Fitting a minibinder to ATP synthase subunit delta

This site on the bacterial ATP synthase subunit delta poses a problem of mixed chemistry. Oily side chains, including an aromatic ring on a loop, lie among acidic and basic ones. A binder has to cover the oily surface without stranding the charges beside it. Here a 65-residue helical minibinder is changed by one or two swaps at a time, each variant built on and compared with the current lead. All structures and binding effects are computed estimates that only experiments could confirm.

Target sequence: MNHDLISSRYARAMMKAAAGDVRMAQRIARESALVNDQFLHGLSDVMANPIFSHTERRAVIARLCDDNKFLDVTRNLLVLLTERGRMQLFPDIFRLFRVELDRLMGRIMVSVISSHPLPADLVAEYRAKIQEHYGHSALIRQEVNPDLIGGVLIRVGNKLVDGSMEGSIRRFCDRLNLSL

Starting binder: MDKQTFFILKIAFDLAINEALKNPKSDKQRAQYEALKKEFEKIAEAPEDYSPQDIYELMYRIRQA

Computed backbone of the complex, before any changes:
Amino acid sequence: MNHDLISSRYARAMMKAAAGDVRMAQRIARESALVNDQFLHGLSDVMANPIFSHTERRAVIARLCDDNKFLDVTRNLLVLLTERGRMQLFPDIFRLFRVELDRLMGRIMVSVISSHPLPADLVAEYRAKIQEHYGHSALIRQEVNPDLIGGVLIRVGNKLVDGSMEGSIRRFCDRLNLSL
Amino acid sequence: MDKQTFFILKIAFDLAINEALKNPKSDKQRAQYEALKKEFEKIAEAPEDYSPQDIYELMYRIRQA
Repeated sequence: MNHDLISSRYARAMMKAAAGDVRMAQRIARESALVNDQFLHGLSDVMANPIFSHTERRAVIARLCDDNKFLDVTRNLLVLLTERGRMQLFPDIFRLFRVELDRLMGRIMVSVISSHPLPADLVAEYRAKIQEHYGHSALIRQEVNPDLIGGVLIRVGNKLVDGSMEGSIRRFCDRLNLSL
Repeated sequence: MDKQTFFILKIAFDLAINEALKNPKSDKQRAQYEALKKEFEKIAEAPEDYSPQDIYELMYRIRQA
């Protein structure tokens, strides 16, 4: 059986349950990381070692979920894997869920804010620099703000970045981060 | 062993020993279970002085009793 294929199906199901909600997907990732850490602290043995009964395995999973107040998505996956004897797949499921989360977060809205409309070739240059700096695909929206004091501002999510020359970008962003 | 590992294994041990004590086959078997429970209680007082293997051995002895 190809464990990556089966694990990928579980990871995609978890992401689908988050329904594109980045906050929920991030919460699921944090809960999954806690479970994955428990594999280093006895959980892998409880789930794999035949000395432990199915009832004991279920009890461990239920208590872990209850004590950490896991979301239903996380709890339901753990219960399902335990009932199917597939908990050994969990580290791979977690890894692939992280890949799915990175893809969800890698397409970001970027606003390029300037005091005057920018030529298209300059906008393309900003797109390239933004994508190089952040390592993600960018959806560019140009905004004009006549009140802007010099240069170009770039908004990525809730964070502002100075879009001028590379050195100026770092200095301006540092000043804005400190002000905010 | 660290506290997280002990917590995981305690859940499994407590379930196993309490089920075993519900209906022992003989006074000898009941005494064996009570002794195993006491051994676990010593581990619980200072888990840092023991290893997970110590608990696995207690689980095995429950099955063999």

1. Y56G/Y60W changes two tyrosines on the binder's third helix. Y56 hydrogen-bonds to target D45 and packs against D45 and F52, while Y60 rests on target I51. The modelled interface deteriorates sharply, and no reliable binding arrangement emerges. Glycine removes a ring and tends to destabilize helices, and tryptophan adds bulk, so either could be responsible.

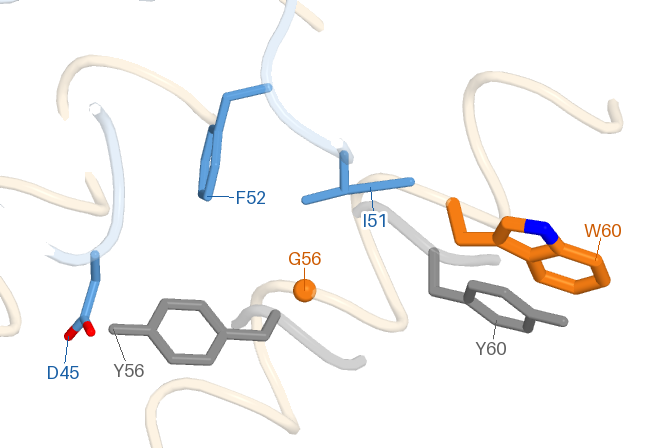
Y56G/Y60W near target D45, I51 and F52, with old side chains in gray, new ones in orange and target residues in blue. These views use one predicted model apiece and draw its polar contacts as dashes; the text follows the consensus of the predictions, so the two can differ.

2. S51A alters a binder loop residue that has no consistent contact with the target. Predicted binding is essentially unchanged. The alanine makes no regular contact either, which probably explains the indifference. The starting design remains the current lead.

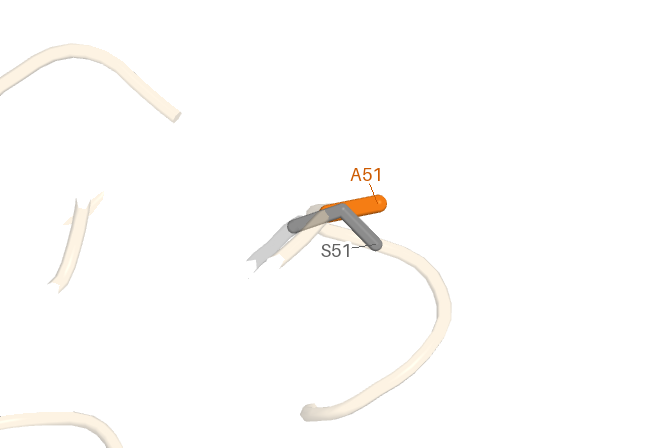
S51A, with no target residue near enough to be drawn.

3. A16Q lengthens a side chain on the binder's first helix that only grazes target E56. This variant is predicted to bind far more weakly, with no dependable placement on the target. A residue with little contact can still have little room, and glutamine may simply not fit.

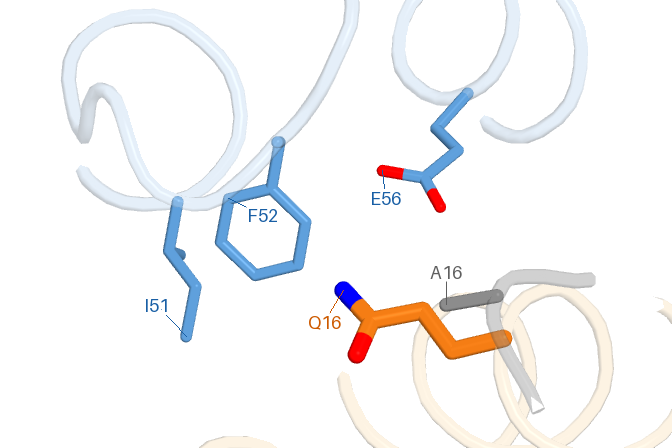
A16Q with target I51, F52 and E56.

4. L9K replaces a first-helix leucine that leans on target F52. The modelled interface deteriorates, and the binder's position becomes uncertain. Lysine could in principle pair with nearby target D45, but trading an oily contact for a charge that needs water likely costs more than it returns.

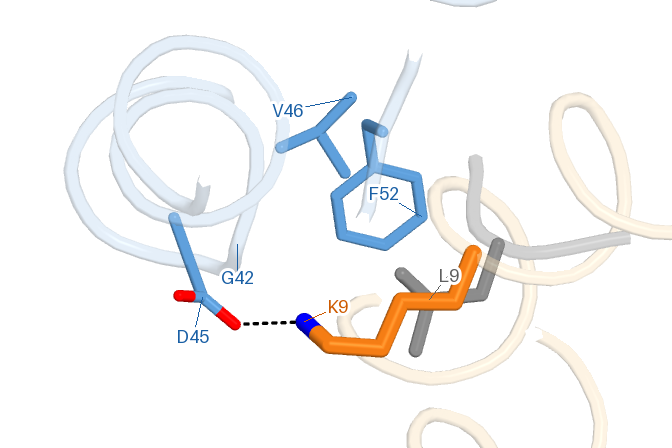
L9K with target G42, D45, V46 and F52.

5. A12M/R63T touches both binding helices. Binder A12 sits against target F52. Binder R63, on the third helix, hydrogen-bonds to the backbone of target I51 and forms a salt bridge with target E56. Predicted binding is much weaker, and no convincing complex forms. Methionine may crowd F52, and threonine lacks arginine's reach and charge, but the two effects cannot be separated.

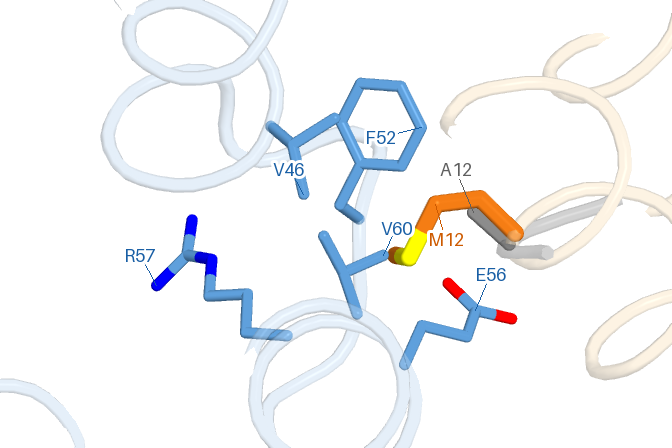
A12M, overlaid on the earlier design's pose, with target V46, F52, E56, R57 and V60.

6. R63S changes that same binder arginine alone, with its links to target I51 and E56. The modelled interface deteriorates badly, leaving no trustworthy arrangement. This suggests the arginine is an anchor, its long, positive side chain tying a backbone oxygen and a carboxylate to the binder at once.

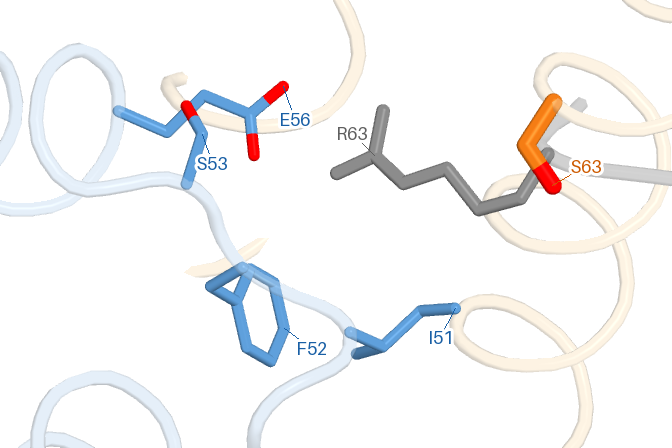
R63S with target I51, F52, S53 and E56.

7. I11T puts a smaller, more polar residue on the first helix, where isoleucine packs against target V60 and the target's own R63. The variant is predicted to bind more tightly and becomes the current lead. T11 keeps both contacts and adds target A59, while binder I8 trades target V60 for G42. With one methyl and one hydroxyl, threonine plausibly suits this border between oily and charged surface.

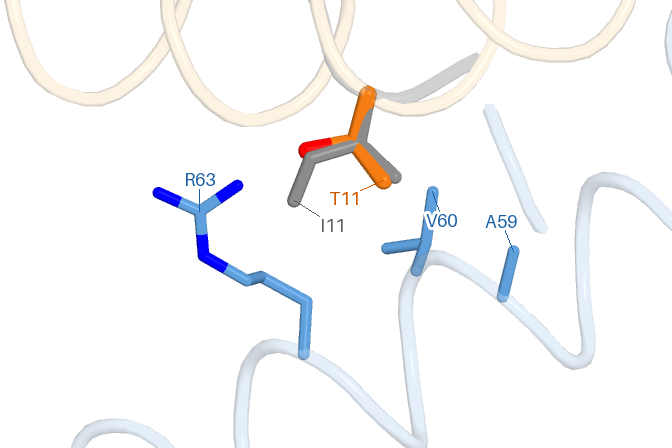
I11T with target A59, V60 and R63.

8. Q4P/R63I replaces binder Q4, which packs on and hydrogen-bonds to target H41, along with the arginine bridging target I51 and E56. The result is a steep deterioration of the modelled interface, with no credible placement. Proline may disturb the start of the first helix, though losing the arginine was already very costly alone in variant 6.

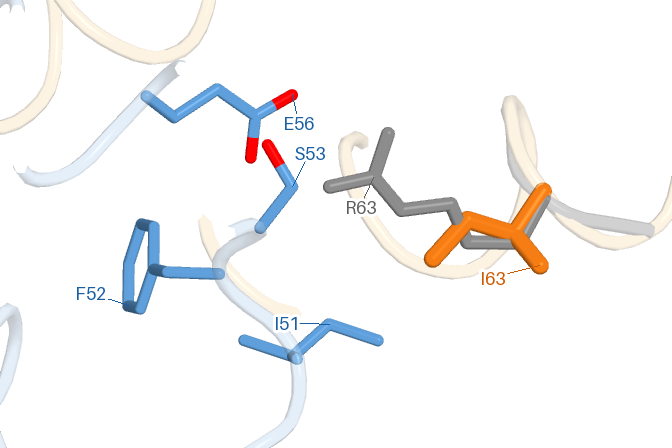
R63I, overlaid on the earlier design's pose, with target I51, F52, S53 and E56.

9. R63Y offers a large ring with a hydroxyl in place of the binder arginine that holds target I51 and E56. Predicted binding is again far weaker, and the binder finds no settled position. Size and a hydrogen-bond donor are apparently insufficient. Like threonine, serine and isoleucine, tyrosine cannot supply the salt bridge.

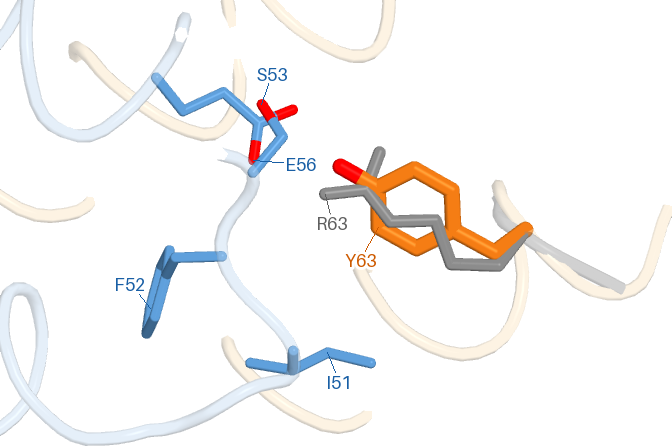
R63Y, overlaid on the earlier design's pose, with target I51, F52, S53 and E56.

10. L15Y enlarges a first-helix residue lying against target T55 and E56. The modelled interface improves, and the swap joins I11T in the current lead. Tyrosine retains both contacts and extends to target A59. The added coverage may help, or this partly polar surface may just be a poor match for leucine.

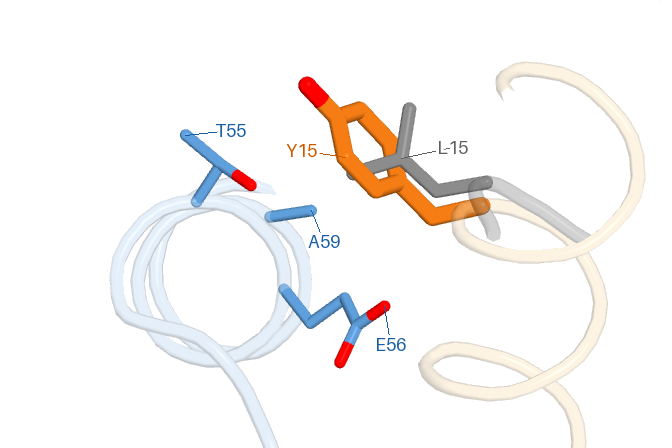
L15Y with target T55, E56 and A59.

11. A16I adds branched bulk to the binder alanine, which now packs against target E56. This design is predicted to bind much more weakly. Isoleucine still touches E56, but farther along the binder, D2 loses its hydrogen bond to target H41, T5 its packing on H41, and I8 its contact with target G42. The larger side chain may be levering the helix out of position.

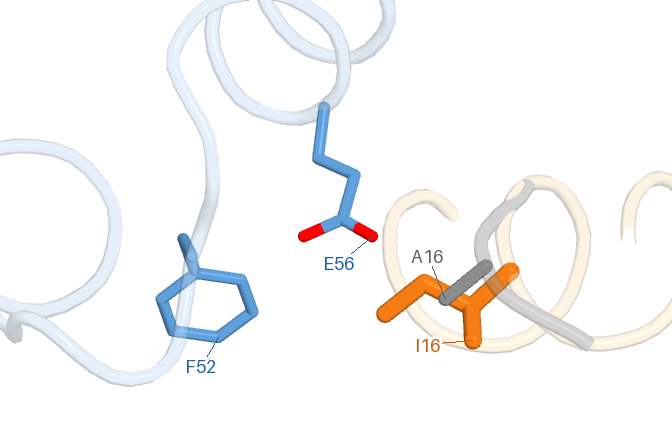
A16I with target F52 and E56.

12. D2K reverses the charge of a residue in the binder's opening loop that hydrogen-bonds to target H41. The modelled interface is about as good as before. Lysine only brushes H41, while binder Q4 gains a hydrogen bond to target D37 and packs on Q38. These changes may cancel out, and the current lead keeps D2.

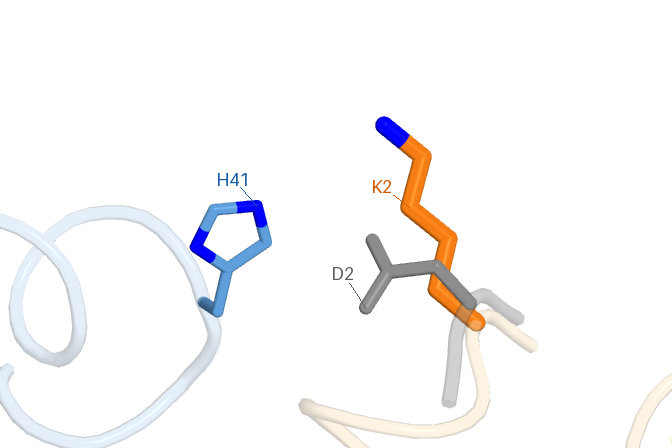
D2K with target H41.

13. I8V trims a carbon from a first-helix residue touching target G42 and V60. Predicted binding hardly moves. Valine contacts target Q38 and V46 instead, binder Q4 gains hydrogen bonds involving target D37 and Q38, and binder T5 stops packing on H41. This end of the interface seems able to rearrange at little cost, and I8 stays.

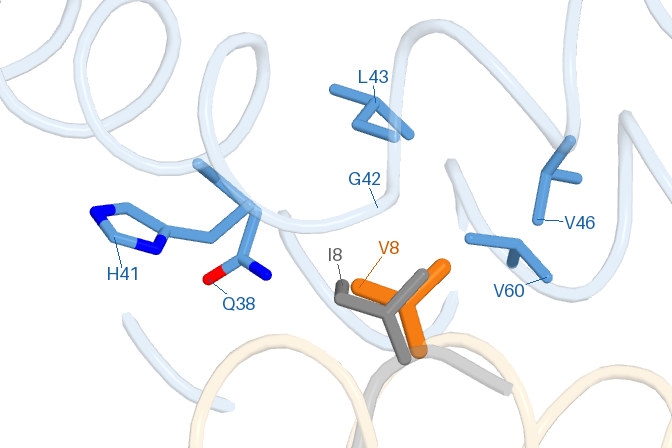
I8V with target Q38, H41, G42, L43, V46 and V60.

14. A16S adds just a hydroxyl to the binder alanine beside target E56. The modelled interface deteriorates, even though serine keeps the packing and gains a hydrogen bond to E56. That bond may not repay the cost of shedding water, and serine is a poorer helix former. With glutamine and isoleucine also faring worse, the position appears to prefer something both tiny and nonpolar.

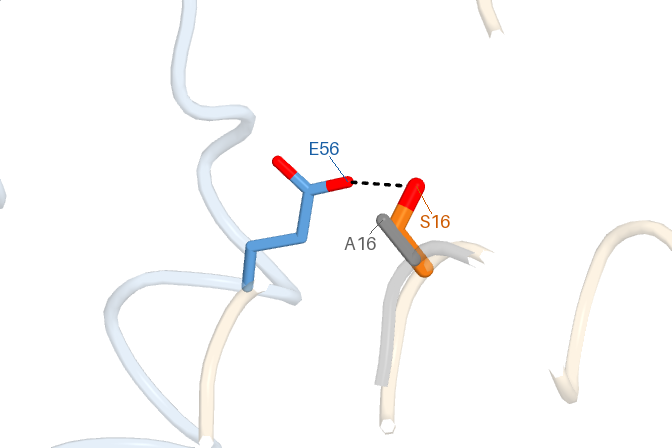
A16S with target E56.

15. Y15A/Y56F removes the ring of binder Y15, which covers target T55, E56 and A59, and the hydroxyl of binder Y56, which hydrogen-bonds to target D45 while its ring meets F52. Tighter binding is predicted, so both swaps enter the current lead. A15 touches only target E56, F56 packs against D45 and F52, and binder T11 firms up its contact with A59. Phenylalanine may be easier to bury and alanine may steady the helix, but the contacts alone do not explain the gain, and neither swap is tested separately.

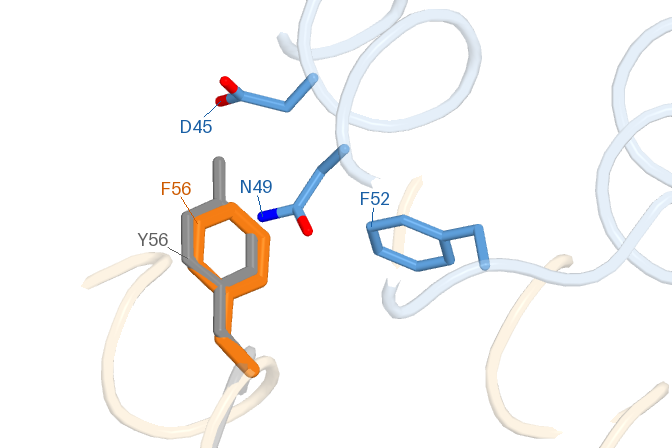
Y56F with target D45, N49 and F52.

16. T11S/A12G takes a methyl from each of two binder neighbors. T11 packs against target A59, V60 and R63 and by now hydrogen-bonds to that arginine, while A12 meets target F52. The modelled interface deteriorates severely. S11 only skims its three partners, and G12 scarcely reaches target F52 and V60. Lost packing and a floppier helix are both plausible causes, and the blame cannot be divided.

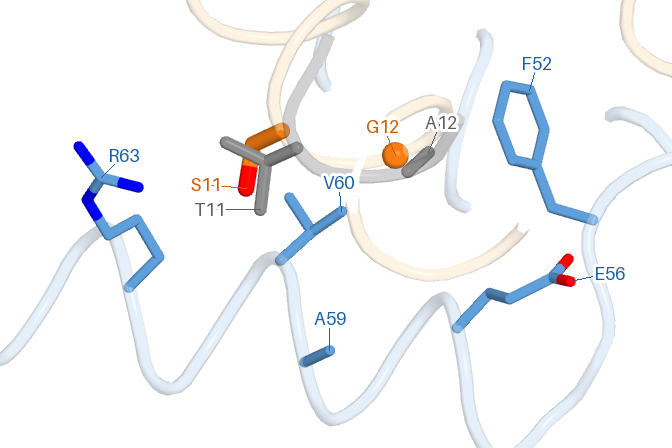
T11S/A12G with target F52, E56, A59, V60 and R63.

The best design overall is variant 15, which differs from the start by I11T/L15A/Y56F. It is predicted to bind far more tightly than the starting binder, and its interface is modelled with confidence.

Final binder: MDKQTFFILKTAFDAAINEALKNPKSDKQRAQYEALKKEFEKIAEAPEDYSPQDIFELMYRIRQA

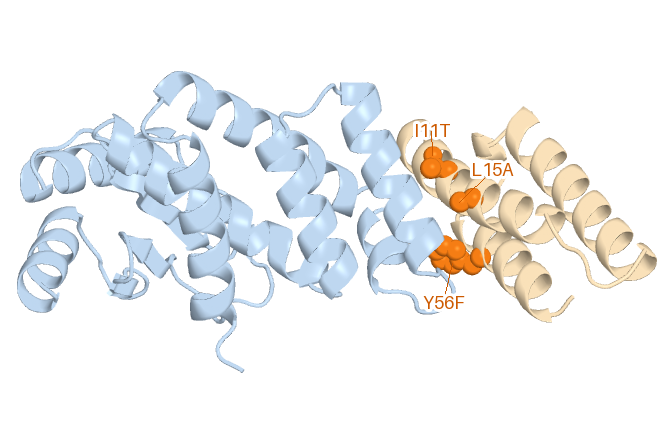
The whole final complex, with the target in pale blue, the binder in pale orange and side chains that differ from the start as orange spheres.

For this target, the predictions favor an arginine at binder position 63, linking the I51 backbone to the E56 side chain. Every variant lacking it fares far worse. They also favor nonpolar cover for target F52, supplied by binder A12, F56 and M59, with Y60 on neighboring target I51. Position 56 carries a ring in every lead but can do without the hydrogen bond to target D45. Nearby binder position 9 does better with leucine than with lysine.

Along the first helix, the models prefer threonine to isoleucine at position 11, facing target A59, V60 and R63, and alanine at position 16, against target E56. Position 15 is more permissive, accepting tyrosine or, alongside F56, alanine. Binder D2, Q4 and T5 hold target H41, with I8 on target Q38 and L43, though positions 2 and 8 tolerate the swaps tried. The computed results argue against bulk or polarity at position 16 and against burying a charge beside target F52. They also counsel caution with glycine in the contact helices, although it was only tried alongside other swaps.